# Refining a nanobody against ribosomal protein bS6

The target is bS6, a protein of the small ribosomal subunit, from the Microgenomates group of bacteria. Its site spans a face of strands, the neighboring loops and a helical stretch near the end of the chain.

Target sequence: MRDYELTLVISPDLGSEETKTLLTKIKKIVEEPKGKVTKTNEWGRKDLAYPIAKKQVGYFVLLEINLPEDQPKEIERKLKLEEGILRFLLVKAEKPASAKVKANKGGENVSQVFK

Starting nanobody: EVQLVESGGGLVQPGGSLRLSCAASGFTVNDYRMAWFRQAPGKEREGVSGIFAFFGLIYYADSVKGRFTISSDNAKNTVYLQMNSLRPEDTAVYYCARRSRSLFDFPSEEGVFYWGKGTLVTVSS

Predicted complex (target, then binder):
């Protein structure tokens, strides 16, 4: 079992009810191989710098998920069959160390750099 | 391990141009939200530009729109900031950052997981 982040670009042509139905279906796809959706972040509509599936706008959703390590490719295969998903990216999640949550190295003391 | 190395900073006259580079290792830049931040003396660090290349998402702070261009090169695993029409107000240390994918709007440092060491840009006569 490992943590992943699944970013989805959902067609802007879907209404809110259709989007919820699609997200429920995606959750079931994740849960079928004993995965879990641990968090859903809806970023909403975003303008695209280049078209995706001839759309100039996409509805962005990020799912934090937990999957068996041998399942990501099968999940991706199933997601490719969904017409409402214009694009997706499934990558391994990273967690910052406790010290990194407050500030990362390289950004701590700008005033010292100038003086 | 994740590393971000900025380069291309220097001294330039007002109206001049510089191109900053952020060479990344340990991950593929196009698959993550990448950003440039800057911090001038005595000021808080602020977001300058961001790119999520896989999804075609690009952002600019209002103060740099039309003058700065962010891009990425997947073959070199590098993010660029082309800075044109530079002003004294652009003087700062510029930082490359990799942001959390679970967020959200561009200007916030809250979602930054990794910072580069920074590169100094000085715009002065």
């Amino acid at each position: 079992m490992r943590d992943y982040e699944l970013t989805l670009v959902i067609s802007p042509d879907l209404g809110s009810e259709e989007t919820k139905t699609l997200l429920t279906k995606i959750k079931k796809i994740v849960e079928e191989p004993k995965g879990k959706v641990t968090k859903t972040n809806e970023w909403g509509r975003k303008d695209l710098a280049y078209p995706i599936a001839k759309k100039q706008v996409g509805y962005f959703v990020l799912l934090e998920i937990n999957l068996p390590e041998d399942q990501p490719k099968e999940i991706e295969r199933k997601l490719k069959l969904e017409e409402g998903i214009l694009r997706f990216l499934l990558v391994k999640a990273e967690k910052p160390a406790s010290a990194k949550v407050k500030a990362n190295k390289g950004g701590e003391n700008v005033s010292q750099v100038f003086k | 391990e994740v590393q971000l190395v900025e380069s291309g900073g220097g001294l330039v006259q007002p109206g001049g141009s510089l191109r900053l580079s952020c060479a990344a290792s340990g991950f593929t830049v196009n698959d993550y939200r990448m950003a440039w931040f800057r911090q001038a003396p005595g000021k808080e660090r602020e977001g300058v530009s961001g790119i999520f290349a896989f999804f075609g998402l690009i952002y600019y702070a209002d103060s740099v729109k039309g003058r700065f261009t962010i891009s990425s090169d997947n073959a070199k695993n590098t993010v660029y900031l082309q800075m044109n029409s530079l002003r004294p107000e652009d003087t700062a240390v510029y930082y490359c950052a990799r942001r959390s994918r679970s967020l959200f709007d561009f200007p916030s440092e809250e979602g930054v997981f990794y910072w580069g060491k920074g590169t100094l840009v000085t715009v002065s006569s």

Every structure and effect on binding here comes from prediction, not measurement. Residues are numbered sequentially along each chain, not by an antibody scheme. Each round makes replacements in the template, the best nanobody so far, and is judged against it.

## Round 1

The replacements are F54L and F55V in CDR2 and F104S in CDR3. F54 lies against target R87 and L89, F55 covers target T7, V9, F60 and R87 to L89, and F104 grazes target W43.

When they are modeled, the complex is destabilized, and the template stays. No reliable binding arrangement emerges. Removing three aromatic rings probably costs too much nonpolar surface, though none can be singled out.

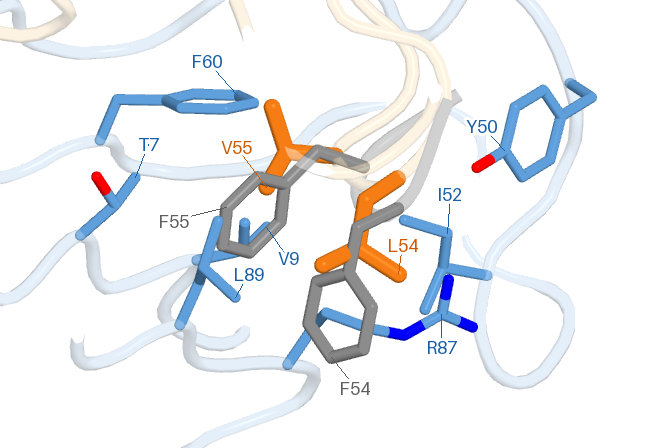
F55V and F54L near target V9, F60, R87 and L89, with old side chains gray, new ones orange and target residues blue. These views use one predicted model apiece and draw its polar contacts as dashes; a bond that most other predictions lack is treated as absent in the text.

## Round 2

R101L and S102R alter CDR3, where R101 rests on target V91 and S102 skims target N41, W43, L62 and E64.

The pair is predicted to strengthen binding and becomes the template. L101 keeps the V91 contact, while R102 lies along target L62 and forms salt bridges with target E5 and E64. Binder F104 also reaches target F60. A long, positive side chain plausibly suits this acidic patch, although neither replacement is tested alone.

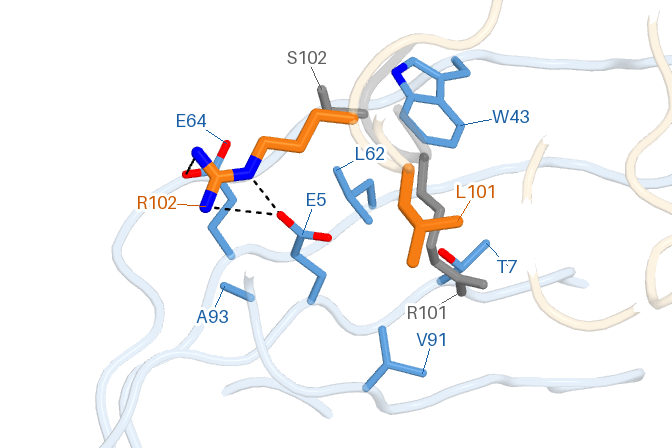
S102R and R101L near target E5, L62, E64 and V91.

## Round 3

This round combines F54Y, L57F, F104V and F113I. F54 meets target R87 and L89, L57 meets target F60, F104 meets target W43, K46 and F60, and F113 meets target E94 and P96.

In summary, this is a large predicted setback, and it is discarded. The binder shifts. Y54 adds hydrogen bonds, but F57 turns to target W43 and K46, and V104 keeps only W43. Losing cover over target F60 may contribute.

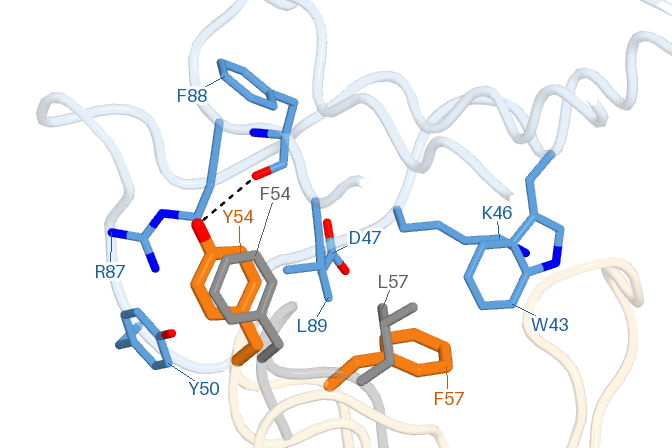
F54Y and L57F near target W43, K46, Y50 and R87.

## Round 4

Y32V changes a CDR1 residue that brushes target E94, and L101I changes the leucine on target V91.

Once modeled, the complex is less stable, so neither is kept. V32 has no lasting contact, and I101 trades V91 for target E5, perhaps a poor partner for a nonpolar side chain.

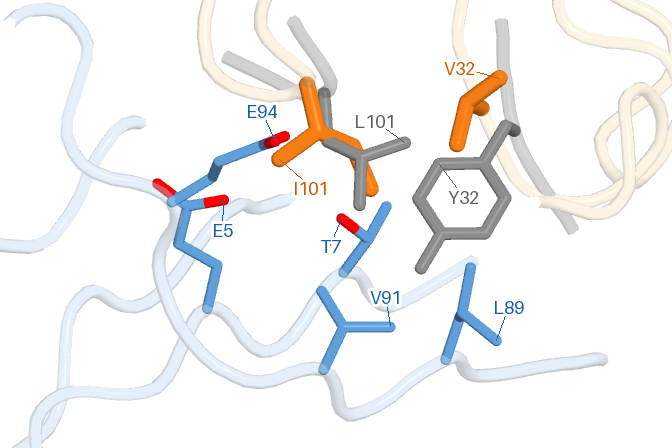
L101I and Y32V near target E5, V91 and E94.

## Round 5

F52W enlarges a CDR2 ring that leans on target L89.

F52W strengthens predicted binding and joins the template. The tryptophan now meets target T7 and W43, while binder L101 loosens from target V91. This lone replacement earns the credit, probably because its broader ring fits the strand face better.

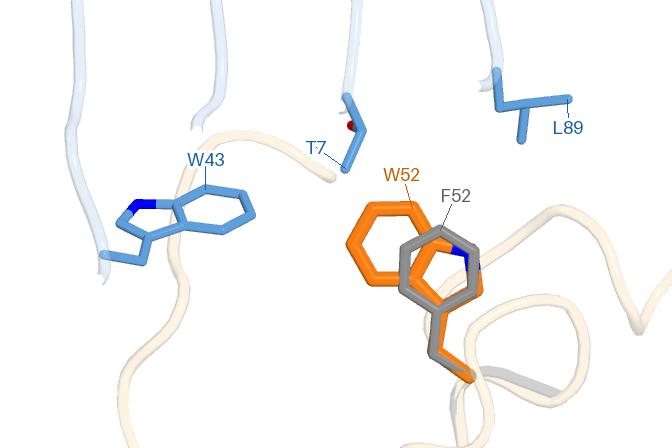
F52W near target T7, W43 and L89.

## Round 6

R98W and L101G change CDR3. R98 forms a salt bridge with target E94, and L101 lightly touches target E5, W43, L62 and V91.

The computed verdict is a large setback, leaving the template as it is. W98 lies against E94 but cannot pair with its charge, and binder R102 slips off target L62. The lost salt bridge and glycine's added flexibility are both plausible causes.

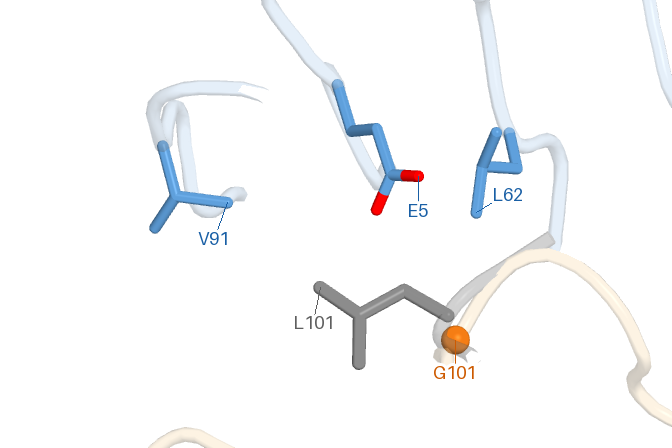
L101G near target E5, L62 and V91.

## Round 7

Next come D31F, F55Y and R102S. D31 in CDR1 touches target L89, F55 covers the patch around target V9 and F60, and R102 pairs with target E5 and E64.

When these are modeled, the complex is essentially unaffected, and the template stands. F31 still touches L89. Y55 keeps most of its patch and adds hydrogen bonds to target T7 and the L89 backbone, while S102 gives up the salt bridges. Gains may offset losses, or those bridges may matter less than they appear to.

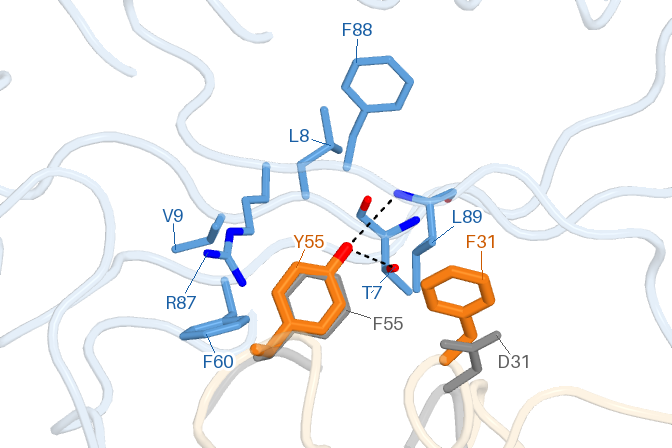
F55Y and D31F near target T7, V9, F60 and L89.

## Round 8

The replacements are D31N, G56A and S100T. D31 touches target L89, the G56 backbone hydrogen-bonds to target A49 and Y50, and S100 has no regular partner.

Together they are expected to strengthen binding, and all enter the template. A56 keeps the A49 bond and nestles against target L48, Y50 and I52, whereas N31 and T100 add no contacts. A methyl group filling a small nonpolar hollow is the likeliest explanation, though it is not isolated.

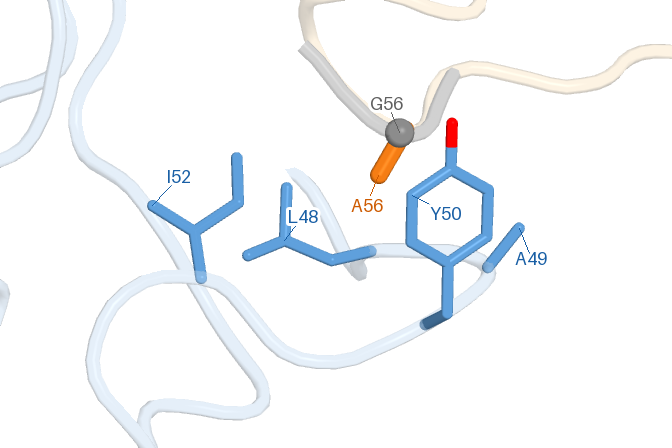
G56A near target L48, A49, Y50 and I52.

## Round 9

Y32W, A56K, R102Y and Y114D are tried together. Y32 grazes target V91, A56 occupies the hollow by target L48, R102 pairs with target E5 and E64, and Y114 hydrogen-bonds to target E94.

The predicted result is a major setback, and all are dropped. The binder moves, and although W32 reaches E94, the salt bridges of R102 and the hydrogen bond of Y114 vanish. K56 brings positive charge close to target R87, which probably adds repulsion.

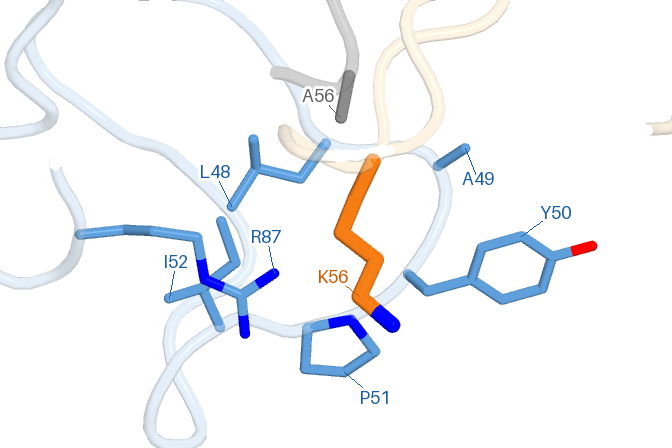
A56K near target Y50, I52 and R87.

## Round 10

F54R replaces the ring on target R87 and L89, and F113L the ring on target E94.

In the model, the complex is about as stable as before, so the template remains. R54 keeps the backbone bond to R87 and the L89 contact, and hydrogen-bonds to the backbone of target F88. L113 moves to target A99. These exchanges seem to balance.

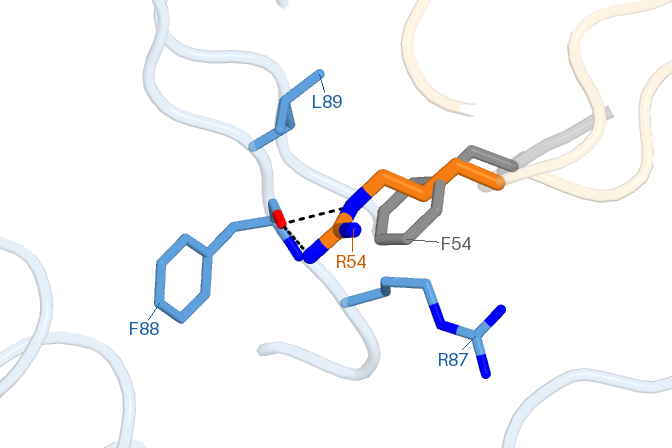
F54R near target R87, F88 and L89.

## Round 11

F54R is now tried alone, again replacing the ring on target R87 and L89.

It leaves predicted binding about unchanged and is not adopted. The bond to the target F88 backbone recurs, and binder W115 meets target K102. Position 54 apparently does not need a ring.

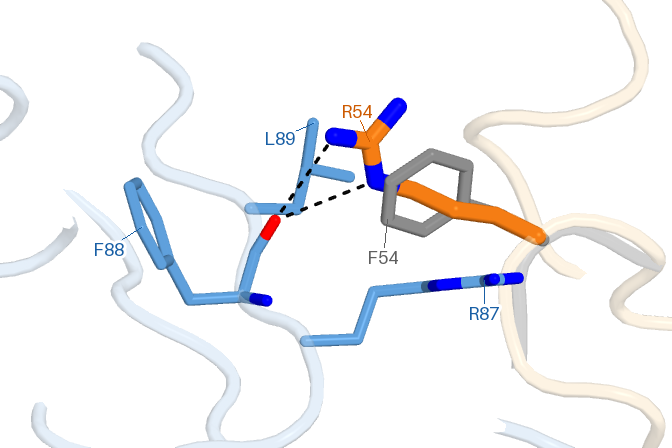
F54R alone, beside target R87, F88 and L89.

## Round 12

This set is F54Y, F55L, L101F and F113M. F54 lies on target R87 and L89, F55 on the patch around target V9, L101 loosely near target V91, and F113 on target E94.

Overall, it is a predicted setback and is rejected. The binder shifts, and Y54, F101 and M113 gain contacts. However, L55 loses target F60, F88 and L89, and binder Y114 loses its bond to E94. Leucine may be too small for the patch that phenylalanine covers.

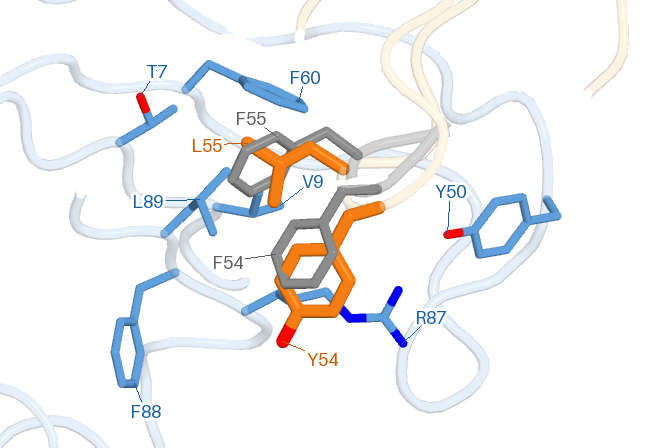
F55L and F54Y near target V9, F60, R87 and L89.

## Round 13

R33K and P107L change residues with no persistent target contact. They accompany F54R, at target R87 and L89, and F113L, at target E94.

When all four are modeled, the complex is stabilized, and they are carried forward. R54 again bonds to the target F88 backbone, and L113 touches target E94 and A99. That pair was neutral in round 10, which points to K33, L107 or the combination. Neither residue engages the target, so contacts do not explain the gain.

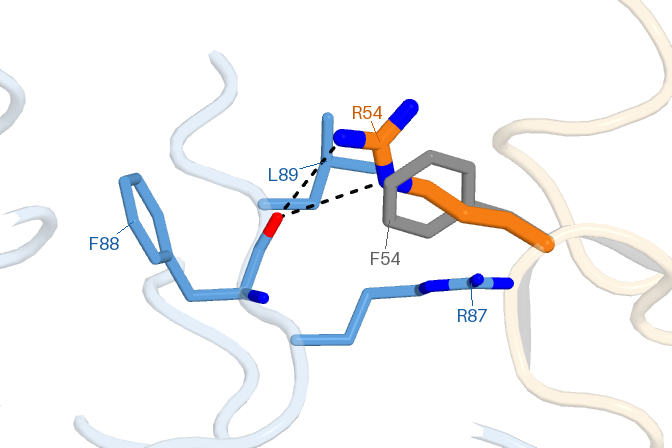
F54R beside target R87, F88 and L89.

## Round 14

The replacements are W52Y, A56L, R98K and R102H. W52 rests on target T7, A56 sits by target L48, R98 pairs with target E94, and R102 with target E5 and E64.

They greatly weaken predicted binding, and the template holds. Y52 hydrogen-bonds to T7 and K98 keeps its salt bridge, but H102 forms none. L56 loses L48, and the backbone bond from binder A53 to target Y50 breaks. Crowding at that loop and lost charge pairing may both contribute.

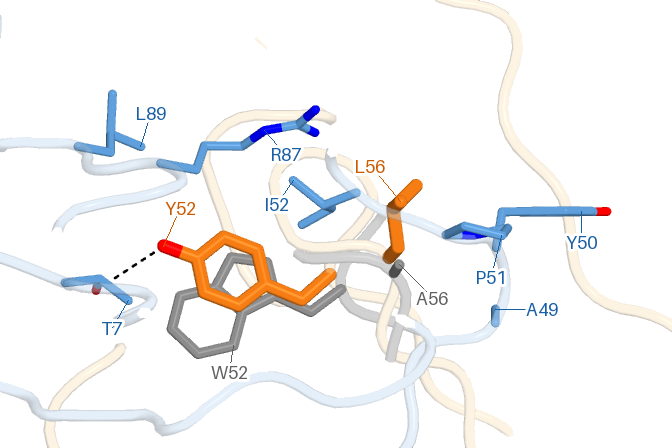
A56L and W52Y near target T7, Y50 and I52.

## Round 15

R54Y changes the residue bonded to target R87 and F88, and A56G removes the methyl against target L48, Y50 and I52.

The computed change is neutral, so R54 and A56 stay. Y54 keeps both bonds and also lies against R87, while G56 retains only its bond to target A49. The added contact may compensate for the emptied hollow.

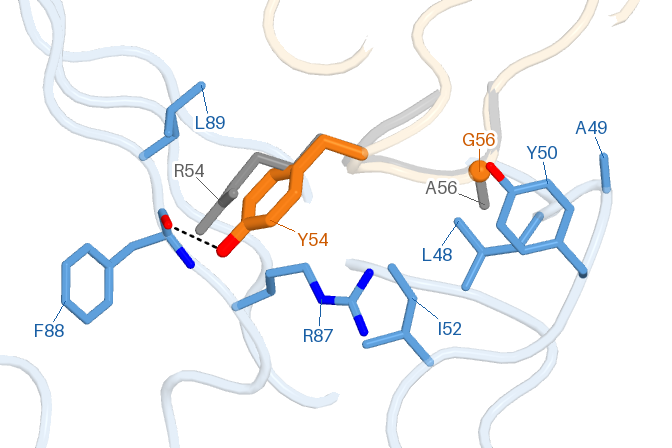
R54Y and A56G near target A49, Y50, R87 and F88.

## Round 16

A56L enlarges the residue in the hollow by target L48, and Y59N replaces a CDR2 ring that skims target K46.

Modeled together, they destabilize the complex and are set aside. N59 makes no stable contact. As in round 14, L56 loses L48 and binder A53 loses its bond to target Y50, suggesting that leucine pushes the loops apart.

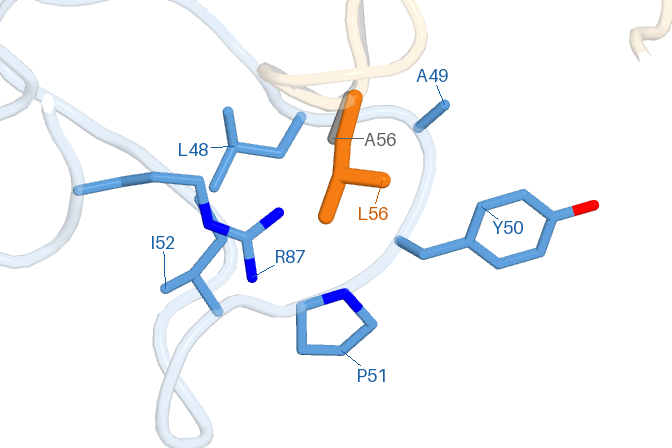
A56L near target L48, Y50 and I52.

## Round 17

This round brings F55N, A56V, I58L and R98H. F55 covers the patch around target V9, A56 and I58 meet the target loop around A49, and R98 pairs with target E94.

The set is predicted to weaken binding sharply and is not kept. V56 and L58 still meet the loop, but N55 retains only target V9 and F60, and H98 loses the salt bridge. Hydrogen bonds from binder A53, R54 and Y114 also disappear. Several anchors probably fail at once.

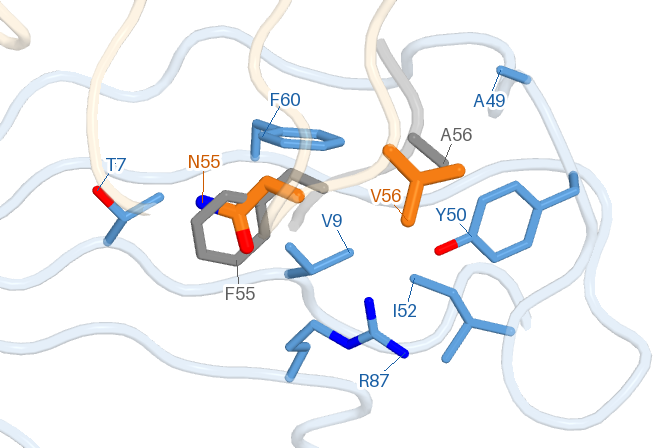
F55N and A56V near target V9, Y50, I52 and F60.

## Round 18

L103I alters a CDR3 residue that just brushes target W43.

In summary, the predicted change is neutral, and L103 stays. I103 touches W43 just as lightly, so side-chain branching seems to matter little here.

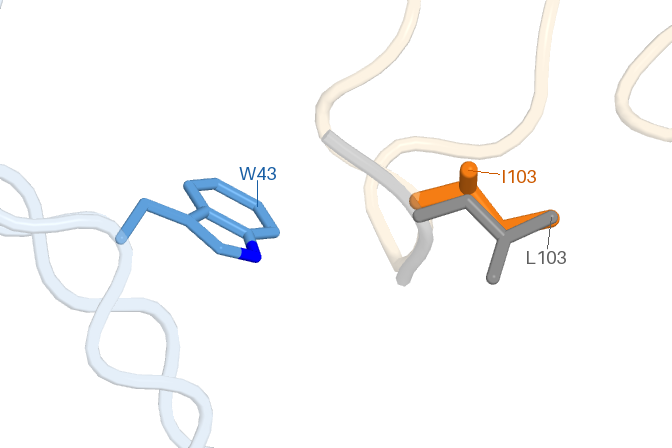
L103I near target W43.

## The final design

The best design is the template from round 13, carrying D31N, R33K, F52W, F54R, G56A, S100T, R101L, S102R, P107L and F113L. Its predicted binding is far better than the start's, with a confidently modeled interface.

Final sequence: EVQLVESGGGLVQPGGSLRLSCAASGFTVNNYKMAWFRQAPGKEREGVSGIWARFALIYYADSVKGRFTISSDNAKNTVYLQMNSLRPEDTAVYYCARRTLRLFDFLSEEGVLYWGKGTLVTVSS

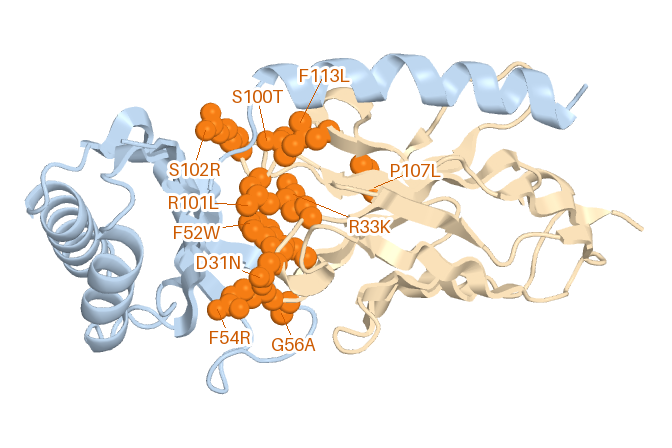
The final complex, with the target pale blue, the binder pale orange and side chains that differ from the start as orange spheres.

## What the predictions favor

CDR2 carries the core of the interface. The predictions favor tryptophan at binder position 52, against target T7, and an aromatic ring at 55, over target V9, F60 and L89. Position 54 accepts phenylalanine, tyrosine or arginine. Position 56 suits a small residue, with alanine filling the hollow by target L48, Y50 and I52 while its backbone bonds to target A49.

In CDR3, they favor R98 and Y114 facing target E94, and R102 facing target E5 and E64, although serine at 102 is tolerated in one combination. Binder F104 rests on target W43 and K46, and framework residues, including V93 and L120, meet the target helix at V110, V113 and F114.

Avoid shrinking binder position 55, putting anything larger than alanine at 56, or removing the charge at 98. Every design with such a change is predicted to bind less well, though each also carries other replacements.